# Nanobody replacements at an acyl carrier protein surface

The target, an acyl carrier protein from Actinomycetes: MTFDAVFTGVLRRRLPLLGAGEDLPSDRTLADLGLDSLNAVELLFELEDALGVALPDDALRAENFQSADSLWRTVEAARSGSAADGAADNEADREDAA

The starting nanobody: QVQLVESGGGLVQAGGSLRLSCAASGRTSSIKNMGWFRQAPGKERDIVAAIGWYSGRRYYADSVKGRFTISRDNAKNTVYLQMNSLKPEDTAVYYCNARLRENPESPYESSWGQGTQVTVSS

Predicted starting complex, target first:
């Protein structure tokens, strides 16, 4: 899976066991790559800022950190849900449809 | 240069409640997020809850979700942790943490409080 470059850049800064220049594996656990709880929290805030997303308040669930794929899917779901939740986005869709 | 002072810890019976406070002082405009971590004897320091300083976004560890609430008071530069339905497993030293960035070119820094003991008796 090809990840968004911004996502990849933010994530690898928090993975001390990922070698410099090593591709981000899509299927290893982030804990195996050295992510600890302090850096997991920071990572969520950095992803929110860098990608303009609003992550759910249970984003620290272990399921979300099973792999880079799992975390990316969480981000993607939040981006789609935020857009769908926005009444202004629905208003914008209606404006386009007019 | 942010100083953090925790308060509100103590001894409480299982099922009880405590409210922790963390007052920030110094260059508080550089704070990006704050959080509570805890460390039980023989265990690693682990996340409890975190809050984005400006965004107000909140995150909780699974073990405390539904029982603990993190909040902030911007006027007092203070973050709170309301702890309800306490269990003996919640016994730990609770540490306040602030993540700081003075400007986009600076690396992030952490500032930690001294810790406050929470003891939950059965």
């Amino acid at each position: 899976m090809t990840f968004d470059a911004v996502f990849t850049g933010v994530l690898r800064r928090r993975l001390p066991l990922l070698g410099a220049g090593e591709d981000l594996p899509s299927d290893r656990t982030l804990a195996d790559l050295g992510l600890d709880s302090l850096n997991a929290v920071e990572l969520l805030f950095e992803l929110e800022d860098a990608l303009g997303v609003a992550l759910p308040d249970d984003a620290l669930r272990a399921e979300n950190f099973q792999s880079a794929d799992s975390l990316w899917r969480t981000v993607e779901a939040a981006r789609s849900g935020s857009a769908a939740d926005g009444a202004a986005d629905n208003e914008a869709d209606r404006e386009d449809a007019a | 240069q942010v100083q953090l002072v925790e308060s509100g810890g103590g001894l409480v019976q299982a099922g009880g409640s405590l409210r922790l406070s963390c007052a920030a002082s110094g260059r508080t405009s550089s704070i990006k997020n704050m959080g509570w971590f805890r460390q039980a004897p023989g265990k690693e320091r682990d996340i409890v809850a975190a809050i984005g300083w400006y965004s107000g976004r909140r995150y909780y560890a699974d073990s405390v979700k539904g029982r603990f609430t993190i909040s902030r008071d911007n006027a007092k530069n203070t973050v709170y942790l309301q702890m309800n339905s306490l269990k003996p497993e919640d016994t730990a030293v609770y540490y306040c943490n602030a993540r700081l960035r003075e400007n986009p070119e600076s690396p992030y820094e952490s500032s930690w409080g001294q810790g406050t003991q929470v003891t939950v008796s059965s």

The site centers on a helical stretch of the target where hydrophobic L38, V41, L44 and F45 lie among acidic E42, E46, E48 and D49. A loop from V53 to R61 adds more of both kinds. The nanobody meets this surface with its CDR loops and framework. Numbering runs sequentially along each chain, without an antibody scheme. All structures and binding outcomes here are computed, not measured.

## CDR2 beside the target's helix and loop

The first mutant is R57Y/Y59W. In the binder's CDR2, R57 rests against target E48 and A54, while Y59 lies on L44, F45 and the loop and hydrogen-bonds to E48. The pair is strongly disfavored by the calculation, which finds no reliable binding arrangement. Crowding by the larger ring or loss of a positive charge could be responsible. The starting nanobody remains the best design so far.

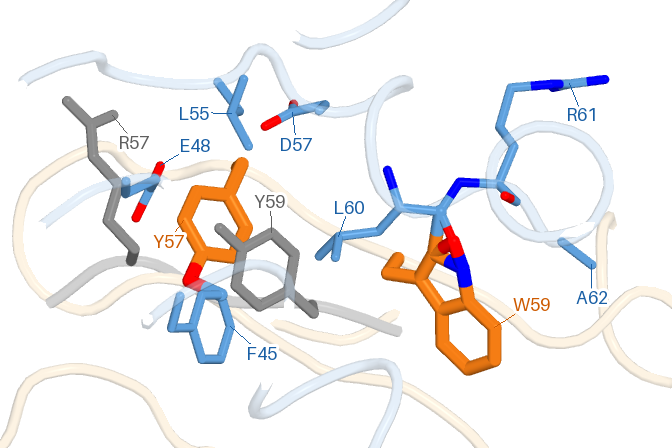
R57Y/Y59W near target F45, E48, L55 and D57, with old side chains in gray, new ones in orange and target residues in blue. Dashes in these pictures mark polar contacts in a single prediction; the text counts only contacts that most of the models share.

G52W puts a large ring where the CDR2 glycine only grazes target F45. Predicted affinity decreases sharply, and again the complex cannot be modelled with confidence. There may be too little room for a rigid indole.

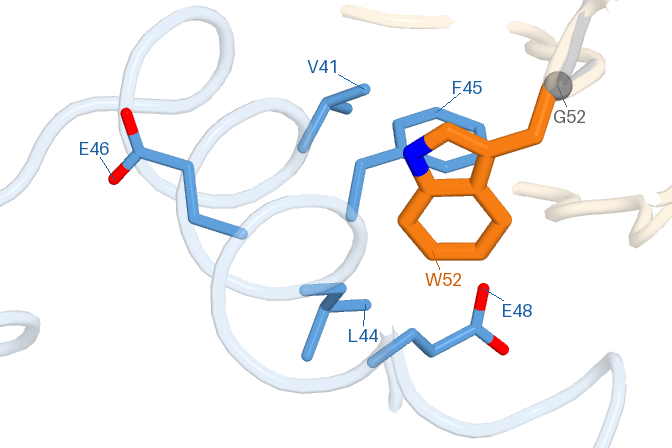
G52W laid onto the earlier pose, near target L44, F45 and E48.

Y59F removes the hydroxyl through which the binder's tyrosine bonds to target E48. This mutant is expected to be a stronger binder and becomes the best design so far. The ring keeps its packing and now leans on E48, while binder A50 gains contact with target V41. The largely hydrophobic patch probably suits a nonpolar side chain better than a partly buried hydroxyl.

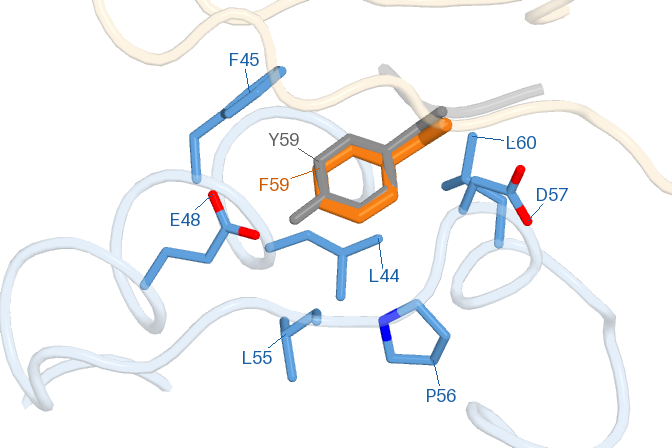
Y59F among target L44, F45, E48, L55 and L60.

F59Y/S110D restores that hydroxyl and changes a CDR3 serine at the edge of target L38. It is predicted to destabilize the complex, so F59 stays. The bond to E48 returns, and D110 hardly reaches L38. The result agrees with a preference against the hydroxyl, although the aspartate's share is unknown.

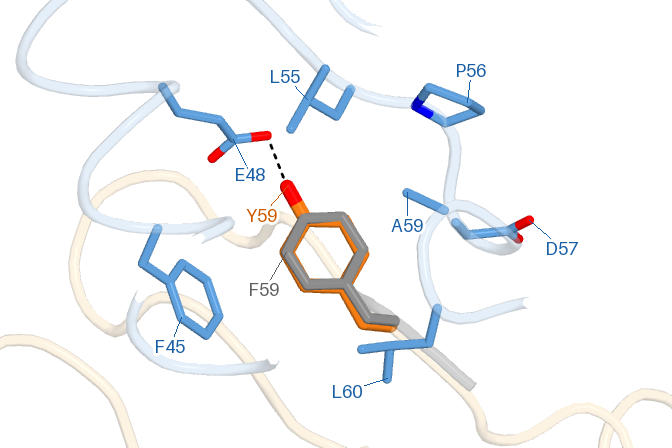
F59Y beside target F45, E48, D57 and L60.

## CDR2 and CDR3 around F45 and its acidic neighbors

In G52R/R58S/R99Q/R101L, the outgoing CDR2 residues G52 and R58 only brush target F45 and D57, respectively. In CDR3, R99 forms a salt bridge with target E42 but sits near positive R14, and R101 has no lasting contact. Predicted affinity increases, and all four replacements are carried forward.

The binder shifts on the target. R52 lies against F45 and forms salt bridges with E48 and D49, while Q99 still touches E42 without bringing a like charge to R14. S58 and L101 make little or no contact. Binder Y108 gains packing on F45 and a backbone hydrogen bond to E46. Better placement of charge is a plausible explanation, but no single replacement can take the credit.

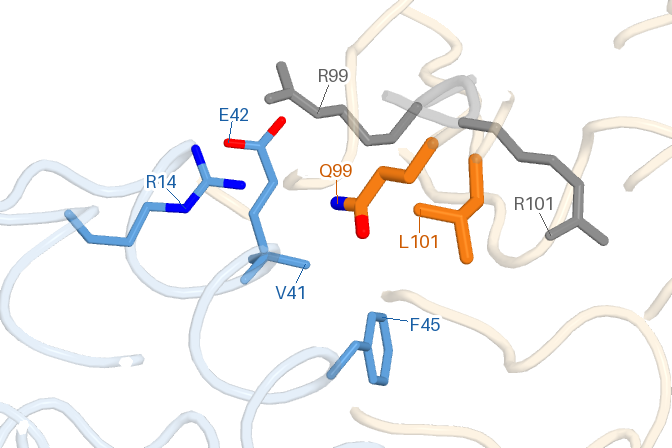
R99Q and R101L, with target R14, V41, E42 and F45.

F59L shrinks the binder side chain that covers target L44, F45, L55, P56, D57 and L60. The calculation disfavors it, and it is set aside. Leucine no longer reaches L55 or P56, and binder Y108 loses its new contacts with F45 and E46. Reduced packing may account for the loss in this setting.

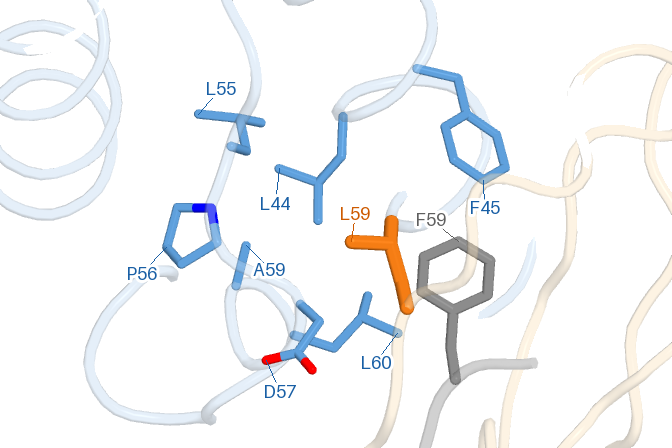
F59L facing target L44, F45, L55, P56 and L60.

N33V/F59D/Y108D/S110D alters F59 along with CDR1 residue N33, which touches target F45. It also replaces Y108, which contacts target R14, F45, E46 and D49, and S110, which hydrogen-bonds to E42. The mutant is expected to be a much weaker binder, with no dependable pose. Trading two aromatic rings for carboxylates likely sacrifices packing and repels the acidic surface.

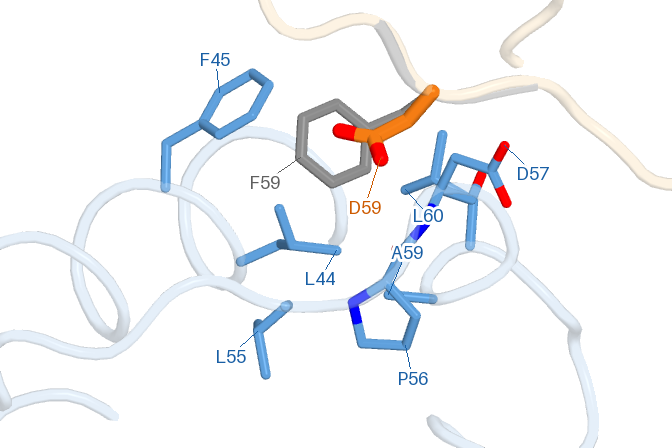
F59D laid onto the earlier pose, near target L44, F45, D57 and L60.

K32T/S58T/F59Y/Y108L changes the same two aromatic residues, plus K32 in CDR1, which has no steady partner, and S58, at the fringe of target D57. Predicted affinity decreases steeply. The threonines add no contacts, Y59 bonds to target E48, and L108 touches only E42. Loss of the Y108 contacts is a likely cause, possibly compounded by the hydroxyl at 59.

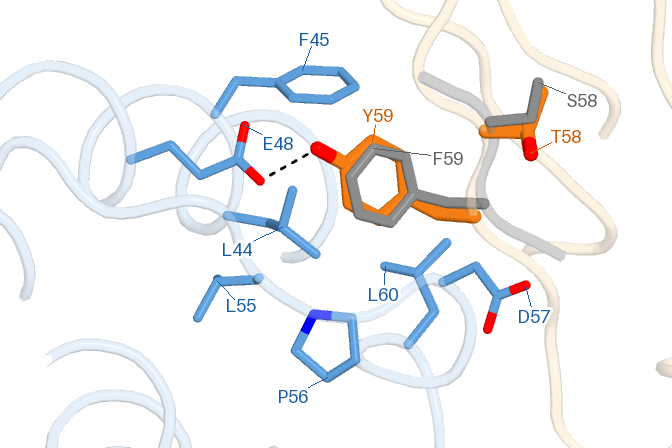
F59Y and S58T near target F45, E48, L55 and D57.

R52H replaces the binder arginine that spans target F45, E48 and D49. It is predicted to destabilize the complex, so R52 is retained. Histidine still packs against F45, but both salt bridges disappear. This position appears to need reach and positive charge, which a short, mostly neutral histidine lacks.

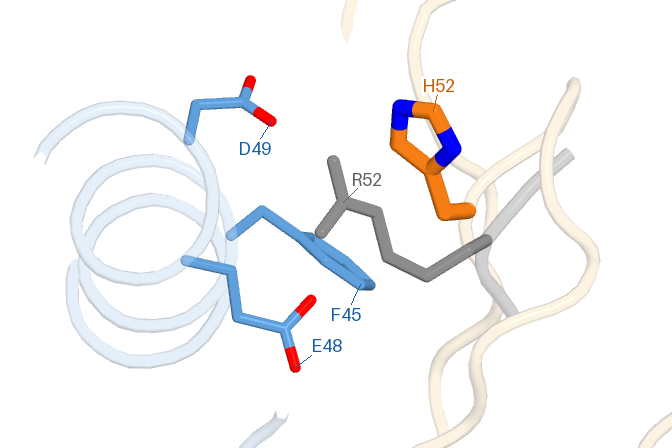
R52H beside target F45, E48 and D49.

N33L/R57D/F59L/S110T affects binder contacts across the site: N33 with F45, the R57 salt bridge with E48, F59 with the hydrophobic patch and S110 with E42. It is strongly disfavored by the calculation, and no convincing complex emerges. Reversing a charge next to target E48 is a reasonable suspect, though the effects cannot be separated.

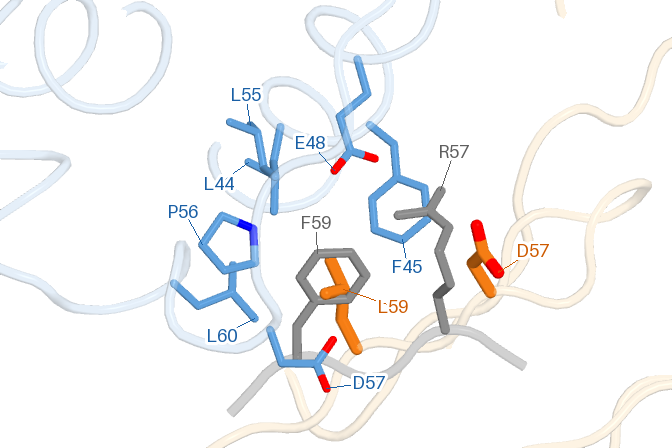
F59L and R57D near target L44, F45, E48 and L55.

## CDR3 and the rim of the interface

F59L/S110D replaces the binder's ring on the hydrophobic patch together with the serine bonded to target E42. This combination is favored by the calculation and becomes the best design so far. L59 covers target L44, F45, D57 and L60. D110 packs against L38, and framework residues I47 and K65 gain packing on target S37 and D57, respectively.

Because F59L alone is disfavored in the same background, S110D makes the difference here. The contacts do not fully explain why, since the aspartate gives up a hydrogen bond and approaches the like charge of E42.

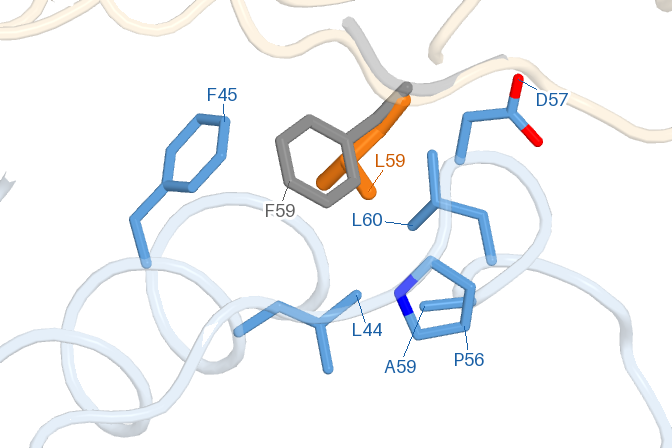
F59L with the old binder laid onto the new pose, near target L44, F45, D57 and L60.

Y108Q removes the CDR3 ring that now lies across target E42, F45 and E46 and hydrogen-bonds to D49. A large decrease in affinity is predicted. Glutamine holds no stable contact with the target, suggesting that hydrogen-bonding ability cannot substitute for the tyrosine's broad, flat surface.

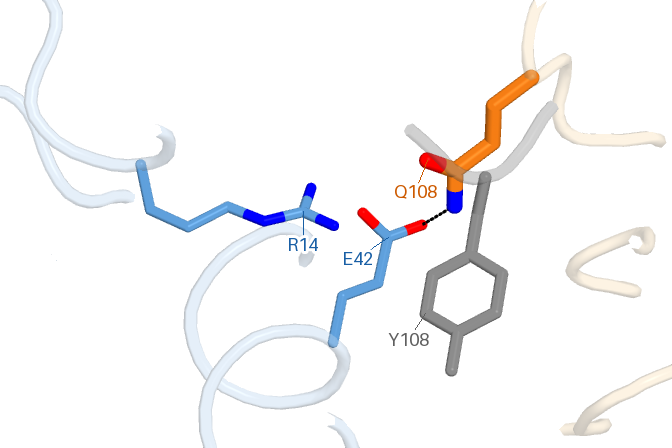
Y108Q with the old binder laid onto the new pose, showing target R14 and E42.

E105D shortens a CDR3 side chain that has no persistent target contact. Predicted affinity is essentially unchanged, and E105 is kept. The aspartate also stays clear of the target, as might be expected for a conservative replacement outside the interface.

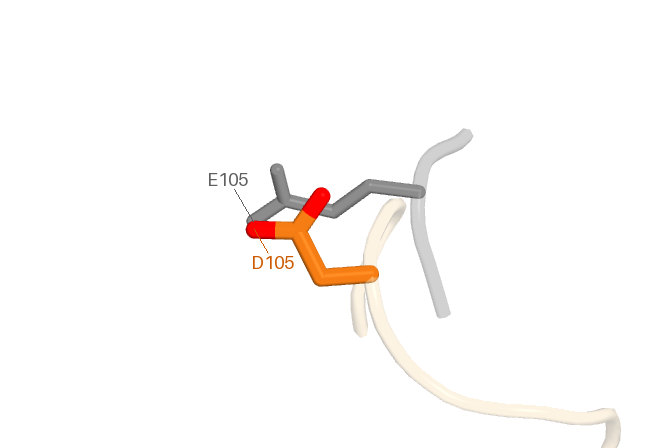
E105D, with no target residue close enough to be drawn.

A50G/S55T/P107T/D110S involves two CDR2 residues, A50 on target F45 and S55 with no regular partner. In CDR3, P107 skims target E46 and D110 touches L38. The mutant is expected to bind far more weakly. The pose moves, G50 scarcely meets V41 and F45, and the other new residues make no steady contact. Binder I47 also loses hold of target S37. Lost packing at 50 and 110 may both contribute.

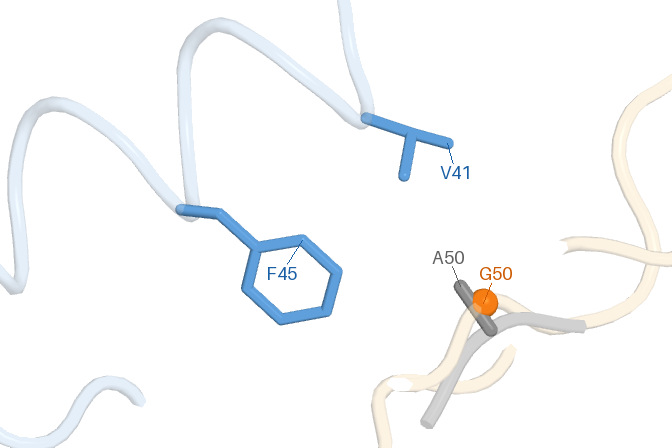
A50G next to target V41 and F45.

E105D/D110S pairs the replacement outside the interface with removal of the aspartate on target L38. It is predicted to destabilize the complex greatly. S110 barely reaches L38, and the framework loses its R45 backbone bond to target S37 and its K65 salt bridge to target D57. Since E105D alone has little effect, D110S is the probable cause, perhaps by changing how the framework sits.

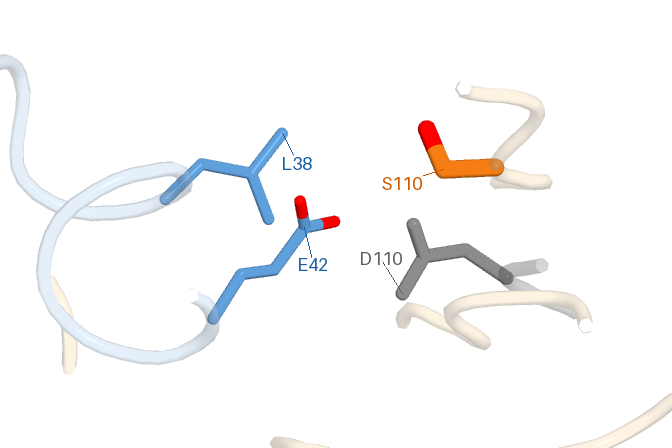
D110S near target L38 and E42.

G56N/Y108L changes a CDR2 glycine without a steady target contact and the tyrosine covering target E42, F45 and E46. The calculation strongly disfavors it. N56 finds no partner, L108 only skirts E42, and the binder's R45 bond to target S37 is lost. G56N is not tested alone, but the pattern suggests that leucine, like glutamine, cannot stand in for the ring.

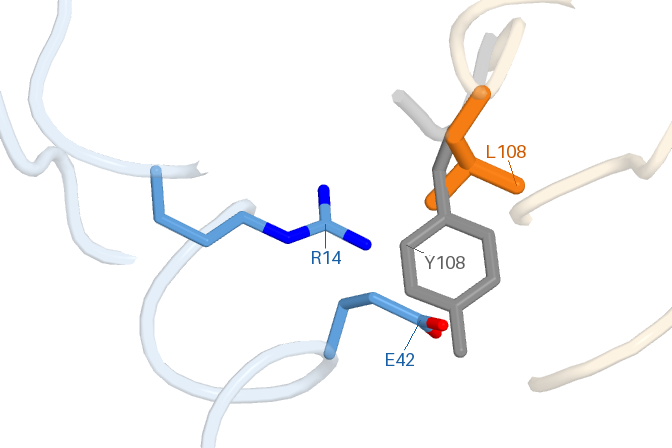
Y108L with the old binder laid onto the new pose, showing target R14 and E42.

## The whole interface

The best design overall carries G52R/R58S/Y59L/R99Q/R101L/S110D. It is expected to be a much stronger binder than the starting nanobody, and its interface is modelled with confidence.

Its sequence: QVQLVESGGGLVQAGGSLRLSCAASGRTSSIKNMGWFRQAPGKERDIVAAIRWYSGRSLYADSVKGRFTISRDNAKNTVYLQMNSLKPEDTAVYYCNAQLLENPESPYEDSWGQGTQVTVSS

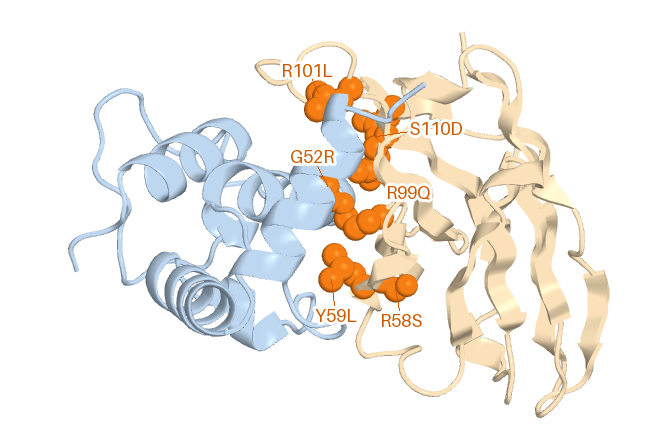
The final complex, with the target in pale blue, the binder in pale orange and side chains that differ from the start as orange spheres.

The predictions favor a binder that surrounds target F45 and pairs with the acids beside it. At binder position 108 they favor tyrosine, which packs across the helix and bonds to D49. At 52 they favor a long, positive arginine reaching E48 and D49, with R57 also pairing with E48. Position 59 suits a nonpolar side chain: phenylalanine with serine at 110, or leucine with aspartate there, the better combination. Framework residues, never varied here, complete the interface, with F37 and W112 on target L38, I47 on V41 and L60, and Y60 and K65 on D57.

The calculations argue against tryptophan or histidine at 52, tyrosine at 59, loss of the ring at 108, and removal of D110 once L59 is present. Aspartate at 57, 59 or 108 also looks unfavorable against this acidic surface, although that evidence comes only from combined replacements.